# Mutating a minibinder against an HPF/RaiA family protein

The target is an HPF/RaiA family ribosome-associated protein from Betaproteobacteria.

Target sequence: MRVQIQVIGLPGSSKLRRFAAQKLDVALSCFSDGIEAASVRLRDINGADRGGVDKLCRVALTLKGNSVVVIEELGSNILLAIERAVDRLRQRVSRQLSRSPA

Starting binder sequence: SREARMKRDLSRESKKYQRRAAKLQRALIAGGGDPEAMRAYLEGLDIARDDYAQAVERLLEKYGPAAKEHFNEMLEQGWQ

Predicted starting complex, target first:
Amino acid sequence: MRVQIQVIGLPGSSKLRRFAAQKLDVALSCFSDGIEAASVRLRDINGADRGGVDKLCRVALTLKGNSVVVIEELGSNILLAIERAVDRLRQRVSRQLSRSPA
Amino acid sequence: SREARMKRDLSRESKKYQRRAAKLQRALIAGGGDPEAMRAYLEGLDIARDDYAQAVERLLEKYGPAAKEHFNEMLEQGWQ
Repeated sequence: MRVQIQVIGLPGSSKLRRFAAQKLDVALSCFSDGIEAASVRLRDINGADRGGVDKLCRVALTLKGNSVVVIEELGSNILLAIERAVDRLRQRVSRQLSRSPA
Repeated sequence: SREARMKRDLSRESKKYQRRAAKLQRALIAGGGDPEAMRAYLEGLDIARDDYAQAVERLLEKYGPAAKEHFNEMLEQGWQ
């Protein structure tokens, strides 16, 4: 499974990349034969020190066939946004792949 | 050219989704993150996300393997 992870406007980018990669691997490794490409973006959408709900985790991926999955989670804590996004992604990928036998 | 139309169509759908998501994000931030604002945001994102996925799937079907290769490249470059 090929995964691109970008971190924009958040501290600890190497740590966040490893955290996101680990969560994705745990959730999706059993589906890896069905996944072609994935993109994850982790960012602070305000860019300012305002606090509140401004941490974004966006995931887009392609599955074998022509199926596309997009998940976007926003929250005040980037780690929780990642965890929620990965959980929703696992559920959606599982559904899409179980529908796909031609 | 057909290739140029394919790339433009995929970019247009990505930009459309990103504008919809940004509008929802601004409304959530303006609402101070209260539970009703968060629910409306998540519901709106579900709709926008499903619309985008369906639109991209139609484009992949319309333009064939070259479109899928290009979309995978967009993902590998960080997908706007």

All structures and changes in binding described here come from computation, and none has been measured.

1. L28->A, in the binder's first helix, is expected to enhance affinity greatly. The leucine only grazes target V53 and L74, and the alanine keeps a faint contact with L74. The gains appear nearby: binder Q25 reaches target L56, binder I29 meets target D54, and binder Y41 hydrogen-bonds to target E72, although binder R49 and L75 give up some contact farther away. Removing a bulky side chain that does little may let its neighbors settle closer to the target. This mutant becomes the running best.

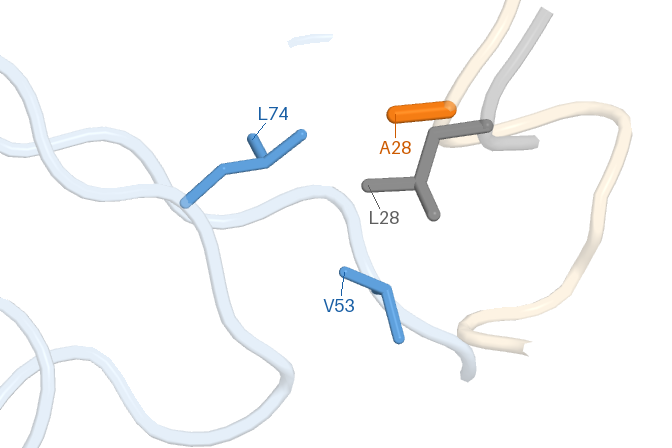
L28->A beside target V53 and L74, with the old side chain in gray, the new one in orange and target residues in blue. Only one of the repeated predictions is pictured each time, with dashes for its possible hydrogen bonds; the text counts only contacts that most of the models share.

2. With L60->I, in helix 2, predicted affinity is far lower than for the running best. Both side chains rest against target N66, and the only contact lost is the distant one between binder Q25 and target L56. Isoleucine branches next to the backbone and generally suits a helix less well than leucine, but the contacts do not explain so large a drop. The mutation is discarded.

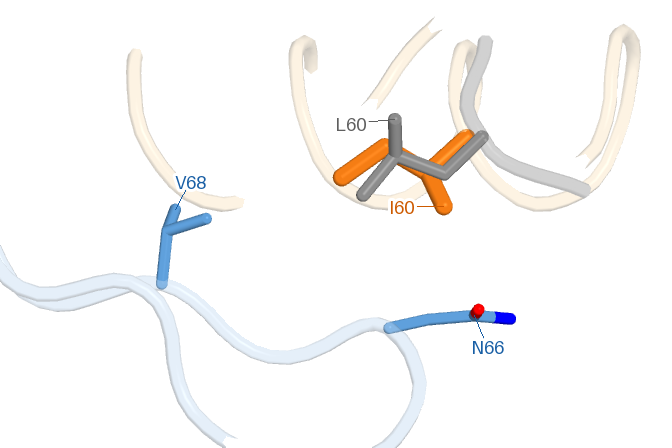
L60->I with target N66 and V68.

3. Q25->N/I29->N, both in helix 1, underperforms badly in silico. Binder Q25 lies against target I45 and L56 and hydrogen-bonds to target E72, whereas the shorter asparagine reaches only I45. At position 29, packing against target I45 and D54 gives way to a hydrogen bond with target N46. Binder Y41 also loses its bond to target E72. Short polar side chains probably cover this largely nonpolar patch poorly, though the effects of the two mutations cannot be separated. Neither is kept.

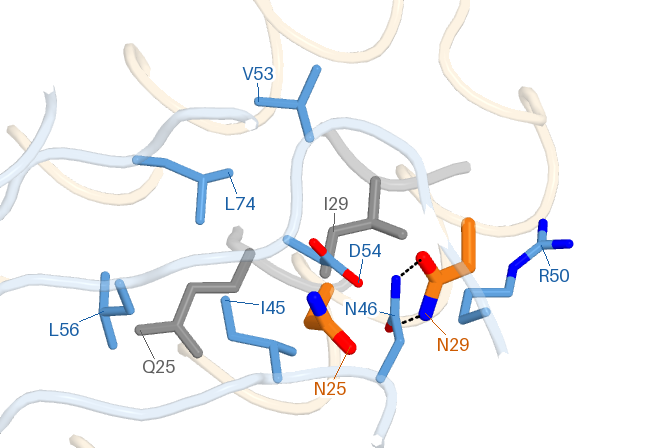
Q25->N/I29->N among target residues including I45, N46, D54 and L56.

4. E76->M, in helix 3, comes out ahead in the prediction. The glutamate forms a salt bridge with target R2, while methionine stretches along the target strand across R2, V3 and Q4. Elsewhere, binder D50 loses its salt bridge to target R92, and binder K68 its hydrogen bond to target N66. An exposed ion pair competes with water, so broader packing by a flexible, nonpolar side chain may be worth more here. M76 joins A28 in the running best.

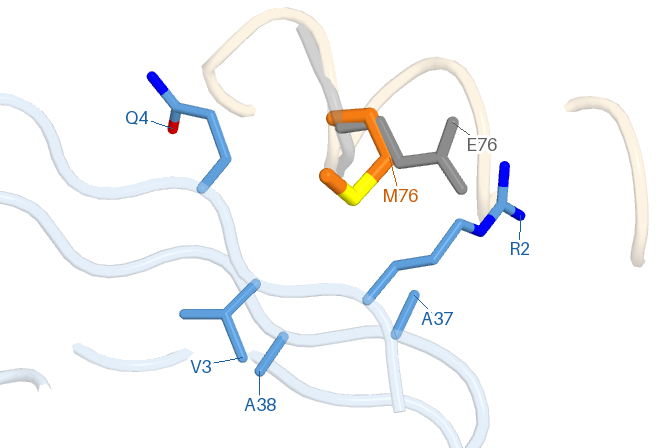
E76->M with target R2, V3, Q4, A37 and A38.

5. L45->I/L60->F, both in helix 2, is predicted to stabilize the complex. Binder position 45 touches target E72 with either side chain. At position 60, leucine meets only target N66, while phenylalanine also covers target T62 and V68. Binder Y17, R49 and A53 gain contacts with target R58, I71 and V68, respectively. The ring's wider reach is a plausible contributor, but neither mutation is tested alone, so the credit belongs to the pair. Both are carried forward.

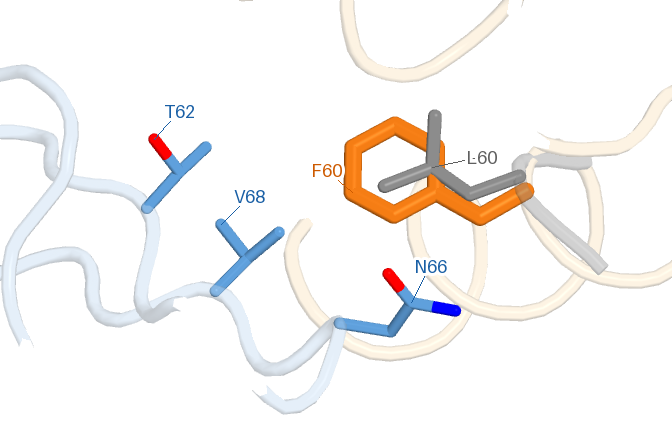
L60->F with target T62, N66 and V68.

6. M38->S/R49->S, in helix 2, leaves predicted affinity about the same. Serine at 38 gives up the methionine's contact with target V53. Serine at 49 still touches target V70, but loses the arginine's hydrogen bond to that residue's backbone and its contact with target I71. It also removes a positive charge from beside target R88 and R92, so reduced repulsion may offset the lost contacts. The running best is unchanged.

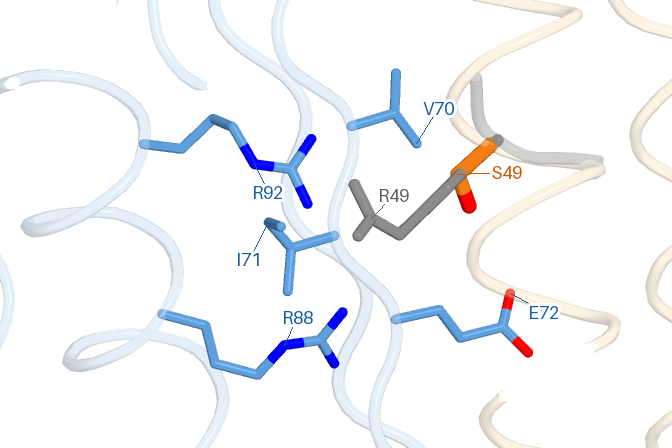
R49->S near target V70, I71, E72, R88 and R92.

7. Q80->S, at the binder's C-terminus, comes out level in the prediction. The glutamine merely brushes target Q6 and R41, and the serine makes no lasting contact. A terminal residue so loosely engaged probably has little to lose by being shortened. The running best keeps Q80.

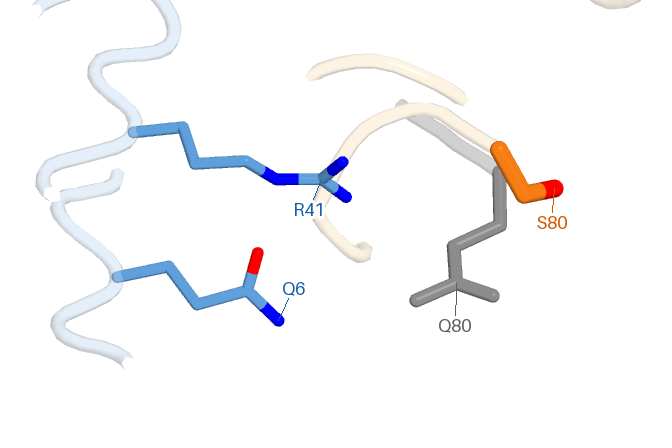
Q80->S with target Q6 and R41.

8. R49->D reverses a charge in helix 2 and performs about as well as the running best in silico. Aspartate stays against target V70 and I71, and its hydrogen bond goes to the backbone of target E72 instead of V70. Binder D46 gains a salt bridge with target R92, while binder Y17 loses its bond to target E72 and binder L75 leaves target L61. A negative charge should suit the nearby target arginines, yet the gains and losses appear to cancel. R49 stays.

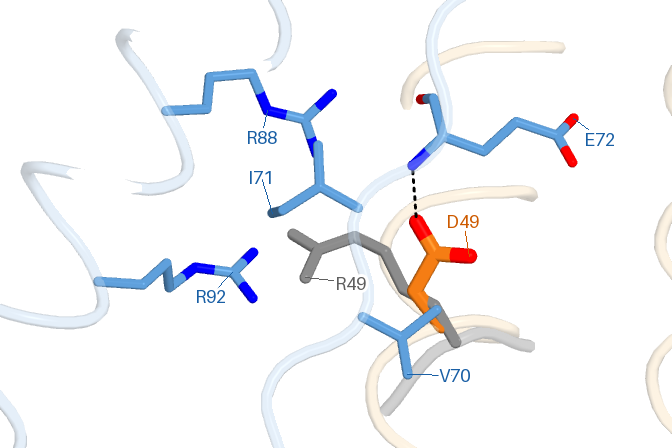
R49->D near target V70, I71, E72, R88 and R92.

9. K68->P/N72->H, in helix 3, is expected to reduce affinity. The lysine forms a salt bridge with target E36 and hydrogen-bonds to target N66 and the backbone of L63 and K64, whereas proline hardly reaches N66. Histidine keeps the asparagine's hydrogen bond to target T62 but not the one to E36. Proline may disturb the helix, or the histidine ring may fit less neatly than the small amide; this mutant cannot tell those causes apart. Both mutations are dropped.

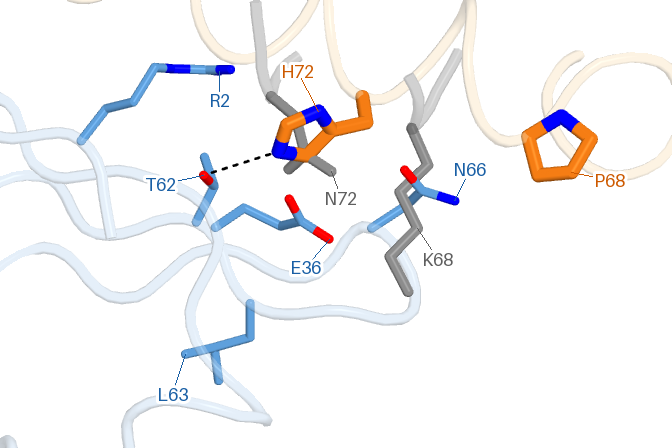
K68->P/N72->H near target E36, T62, L63 and N66, with the old binder laid onto the new pose.

10. L75->E, also in helix 3, comes out behind in the prediction. The leucine sits over target A37, S39, A60 and L61, with a backbone hydrogen bond to S39. Of these, glutamate keeps only A60, instead forming a salt bridge with target R58 and a backbone hydrogen bond with target R41. Binder M76 and W79 gain contacts, while binder V56, K68 and N72 lose some. The new polar links apparently cannot repay the loss of nonpolar packing on the target's strands, and L75 is retained.

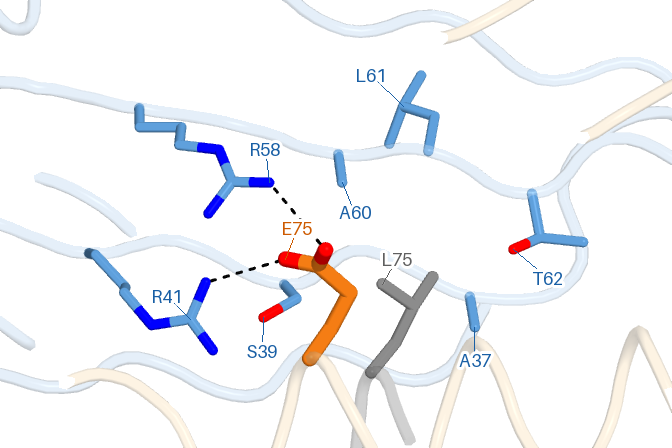
L75->E among target A37, S39, R41, R58, A60 and L61.

11. Y17->F, in helix 1, makes no appreciable difference to predicted affinity. Removing the hydroxyl ends the hydrogen bond to target E72, but the ring remains against target R58 and now touches target V70. The bond seems dispensable, perhaps because binder Q25 and Y41 still supply E72 with partners. The running best keeps its tyrosine.

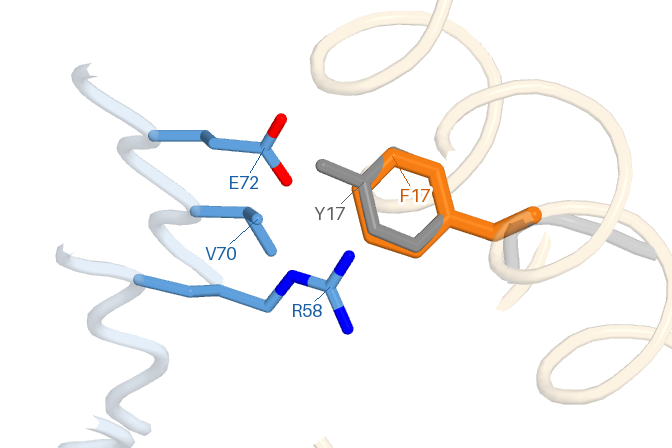
Y17->F with target R58, V70 and E72.

12. G78->A, in the loop after helix 3, is predicted neither to stabilize nor to destabilize the complex. The glycine's backbone hydrogen bond to target R41 disappears, and alanine only skims target Q4, Q6 and R41. Binder F60 loses contact with target T62, and binder L75 with target A37 and L61. However, binder W79 now makes a backbone hydrogen bond to R41, suggesting that the loop can adjust to an added methyl group. The mutation is not adopted.

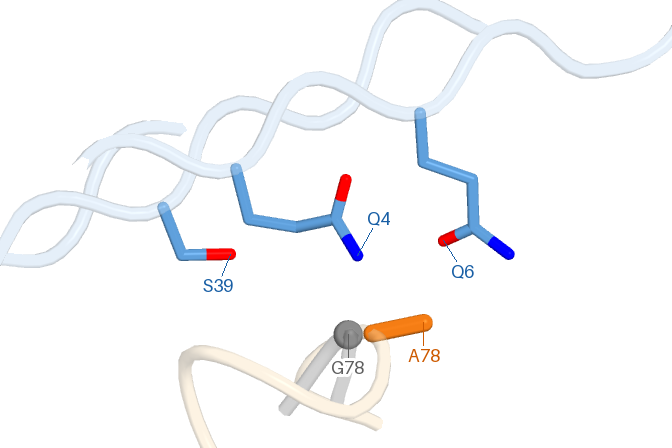
G78->A with target Q4, Q6 and S39.

13. For N72->Y, in helix 3, predicted affinity is lower. Asparagine hydrogen-bonds to target E36 and T62, while tyrosine keeps the contact with target A37 but bonds to target R2 instead. Binder F60 separates from T62, and binder K68 loses packing against E36 and its bond to the backbone of target K64. The ring is probably too large for a site that suits a compact polar group, a reading consistent with the earlier histidine mutant. N72 stays.

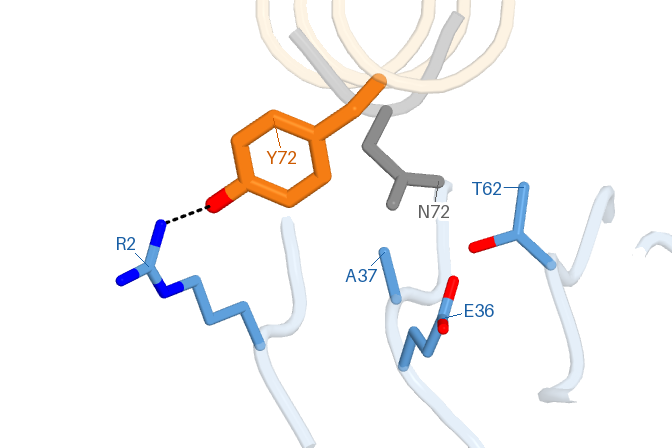
N72->Y with target R2, E36, A37 and T62.

14. G78->L, in the C-terminal loop, is predicted to destabilize the complex. Leucine finds no stable partner on the target, and the backbone hydrogen bond to target R41 is lost. Binder F60 and L75 shed the same contacts as with alanine, so those losses alone do not explain the difference. This time binder W79 supplies no replacement bond, which suggests that the loop accommodates a small side chain more readily than a large one. Glycine is kept.

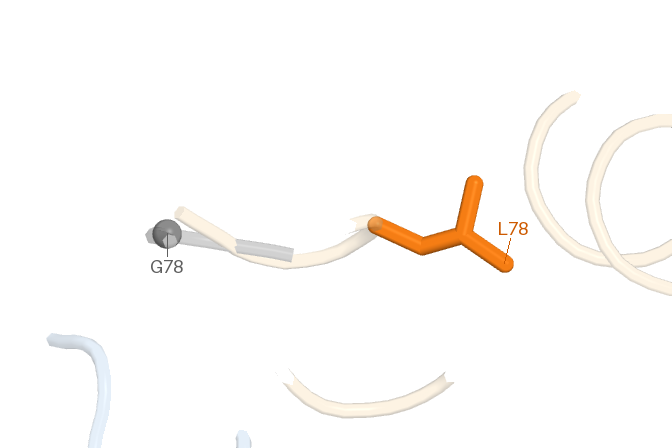
G78->L with the old binder laid onto the new pose and no target residue close enough to be drawn.

15. A53->F/M76->R, in helices 2 and 3, comes out far behind in the prediction. Phenylalanine extends the alanine's contact with target V68 to V69 and V70, but nearby binder R49 loses its hydrogen bond to V70 and its contact with target I71. Arginine at 76 gives up the methionine's packing along target R2, V3 and Q4, along with a backbone hydrogen bond to Q4, and puts a positive charge near R2. Repulsion, lost packing and crowding by the ring could all contribute. Neither mutation is carried forward.

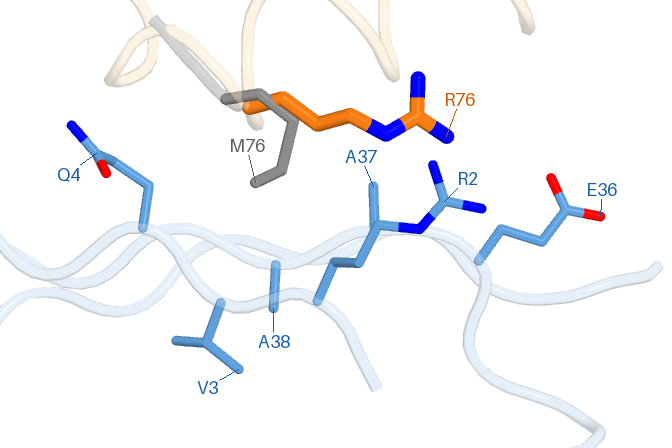
M76->R among target residues including R2, V3 and Q4.

16. K68->F, in helix 3, roughly matches the running best in silico. The lysine's salt bridge to target E36 and its hydrogen bonds to target L63, K64 and N66 are replaced by a ring lying against target E36, T62 and N66. Binder N72 loses its bond to E36, and binder F60 and L75 lose some packing. Aromatic contact may compensate, or the polar network may be worth less than it looks once the cost of displacing water is paid. K68 remains.

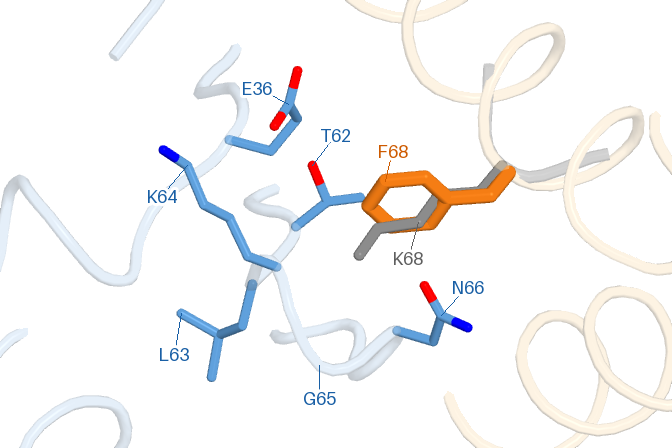
K68->F with target E36, T62, L63, K64, G65 and N66.

The best design overall is mutant 5, which carries L28->A/L45->I/L60->F/E76->M relative to the start. Its predicted affinity is far higher than that of the starting binder, and its interface is modelled with confidence.

Final binder sequence: SREARMKRDLSRESKKYQRRAAKLQRAAIAGGGDPEAMRAYLEGIDIARDDYAQAVERLFEKYGPAAKEHFNEMLMQGWQ

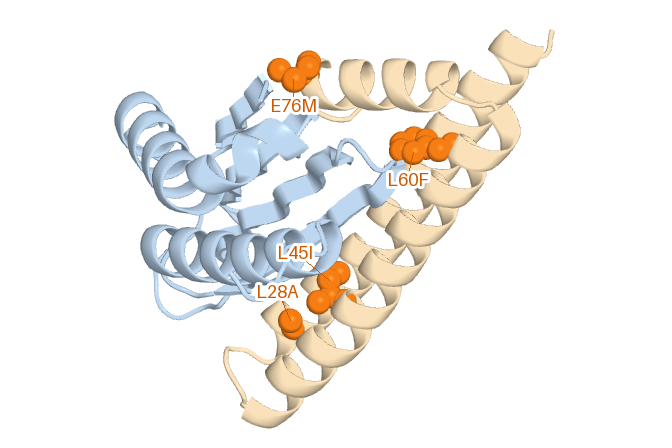
The whole final complex, with the target in pale blue, the binder in pale orange and the side chains that differ from the start as orange spheres.

Against this target, the predictions favor broad nonpolar coverage of the strands. Binder L75 covers target A37, A60 and L61, binder M76 follows target R2 through Q4, and binder F60, introduced together with I45, joins binder F71 over target T62 and V68. In helix 1, they favor a small residue at 28, with Q25 and I29 reaching the patch around target I45. Binder position 72 is best served by a compact hydrogen-bonding side chain facing target E36 and T62, and position 78 by glycine or alanine.

Other binder positions allow more freedom: phenylalanine at 17 or 68, aspartate at 49, serine at both 38 and 49, and serine at 80 each leave predicted affinity about unchanged. The predictions argue against isoleucine at 60, tyrosine at 72, glutamate at 75 and leucine at 78. They also disfavor, as pairs, asparagines at 25 and 29, proline at 68 with histidine at 72, and a large ring at 53 with a positive charge at 76 beside target R2.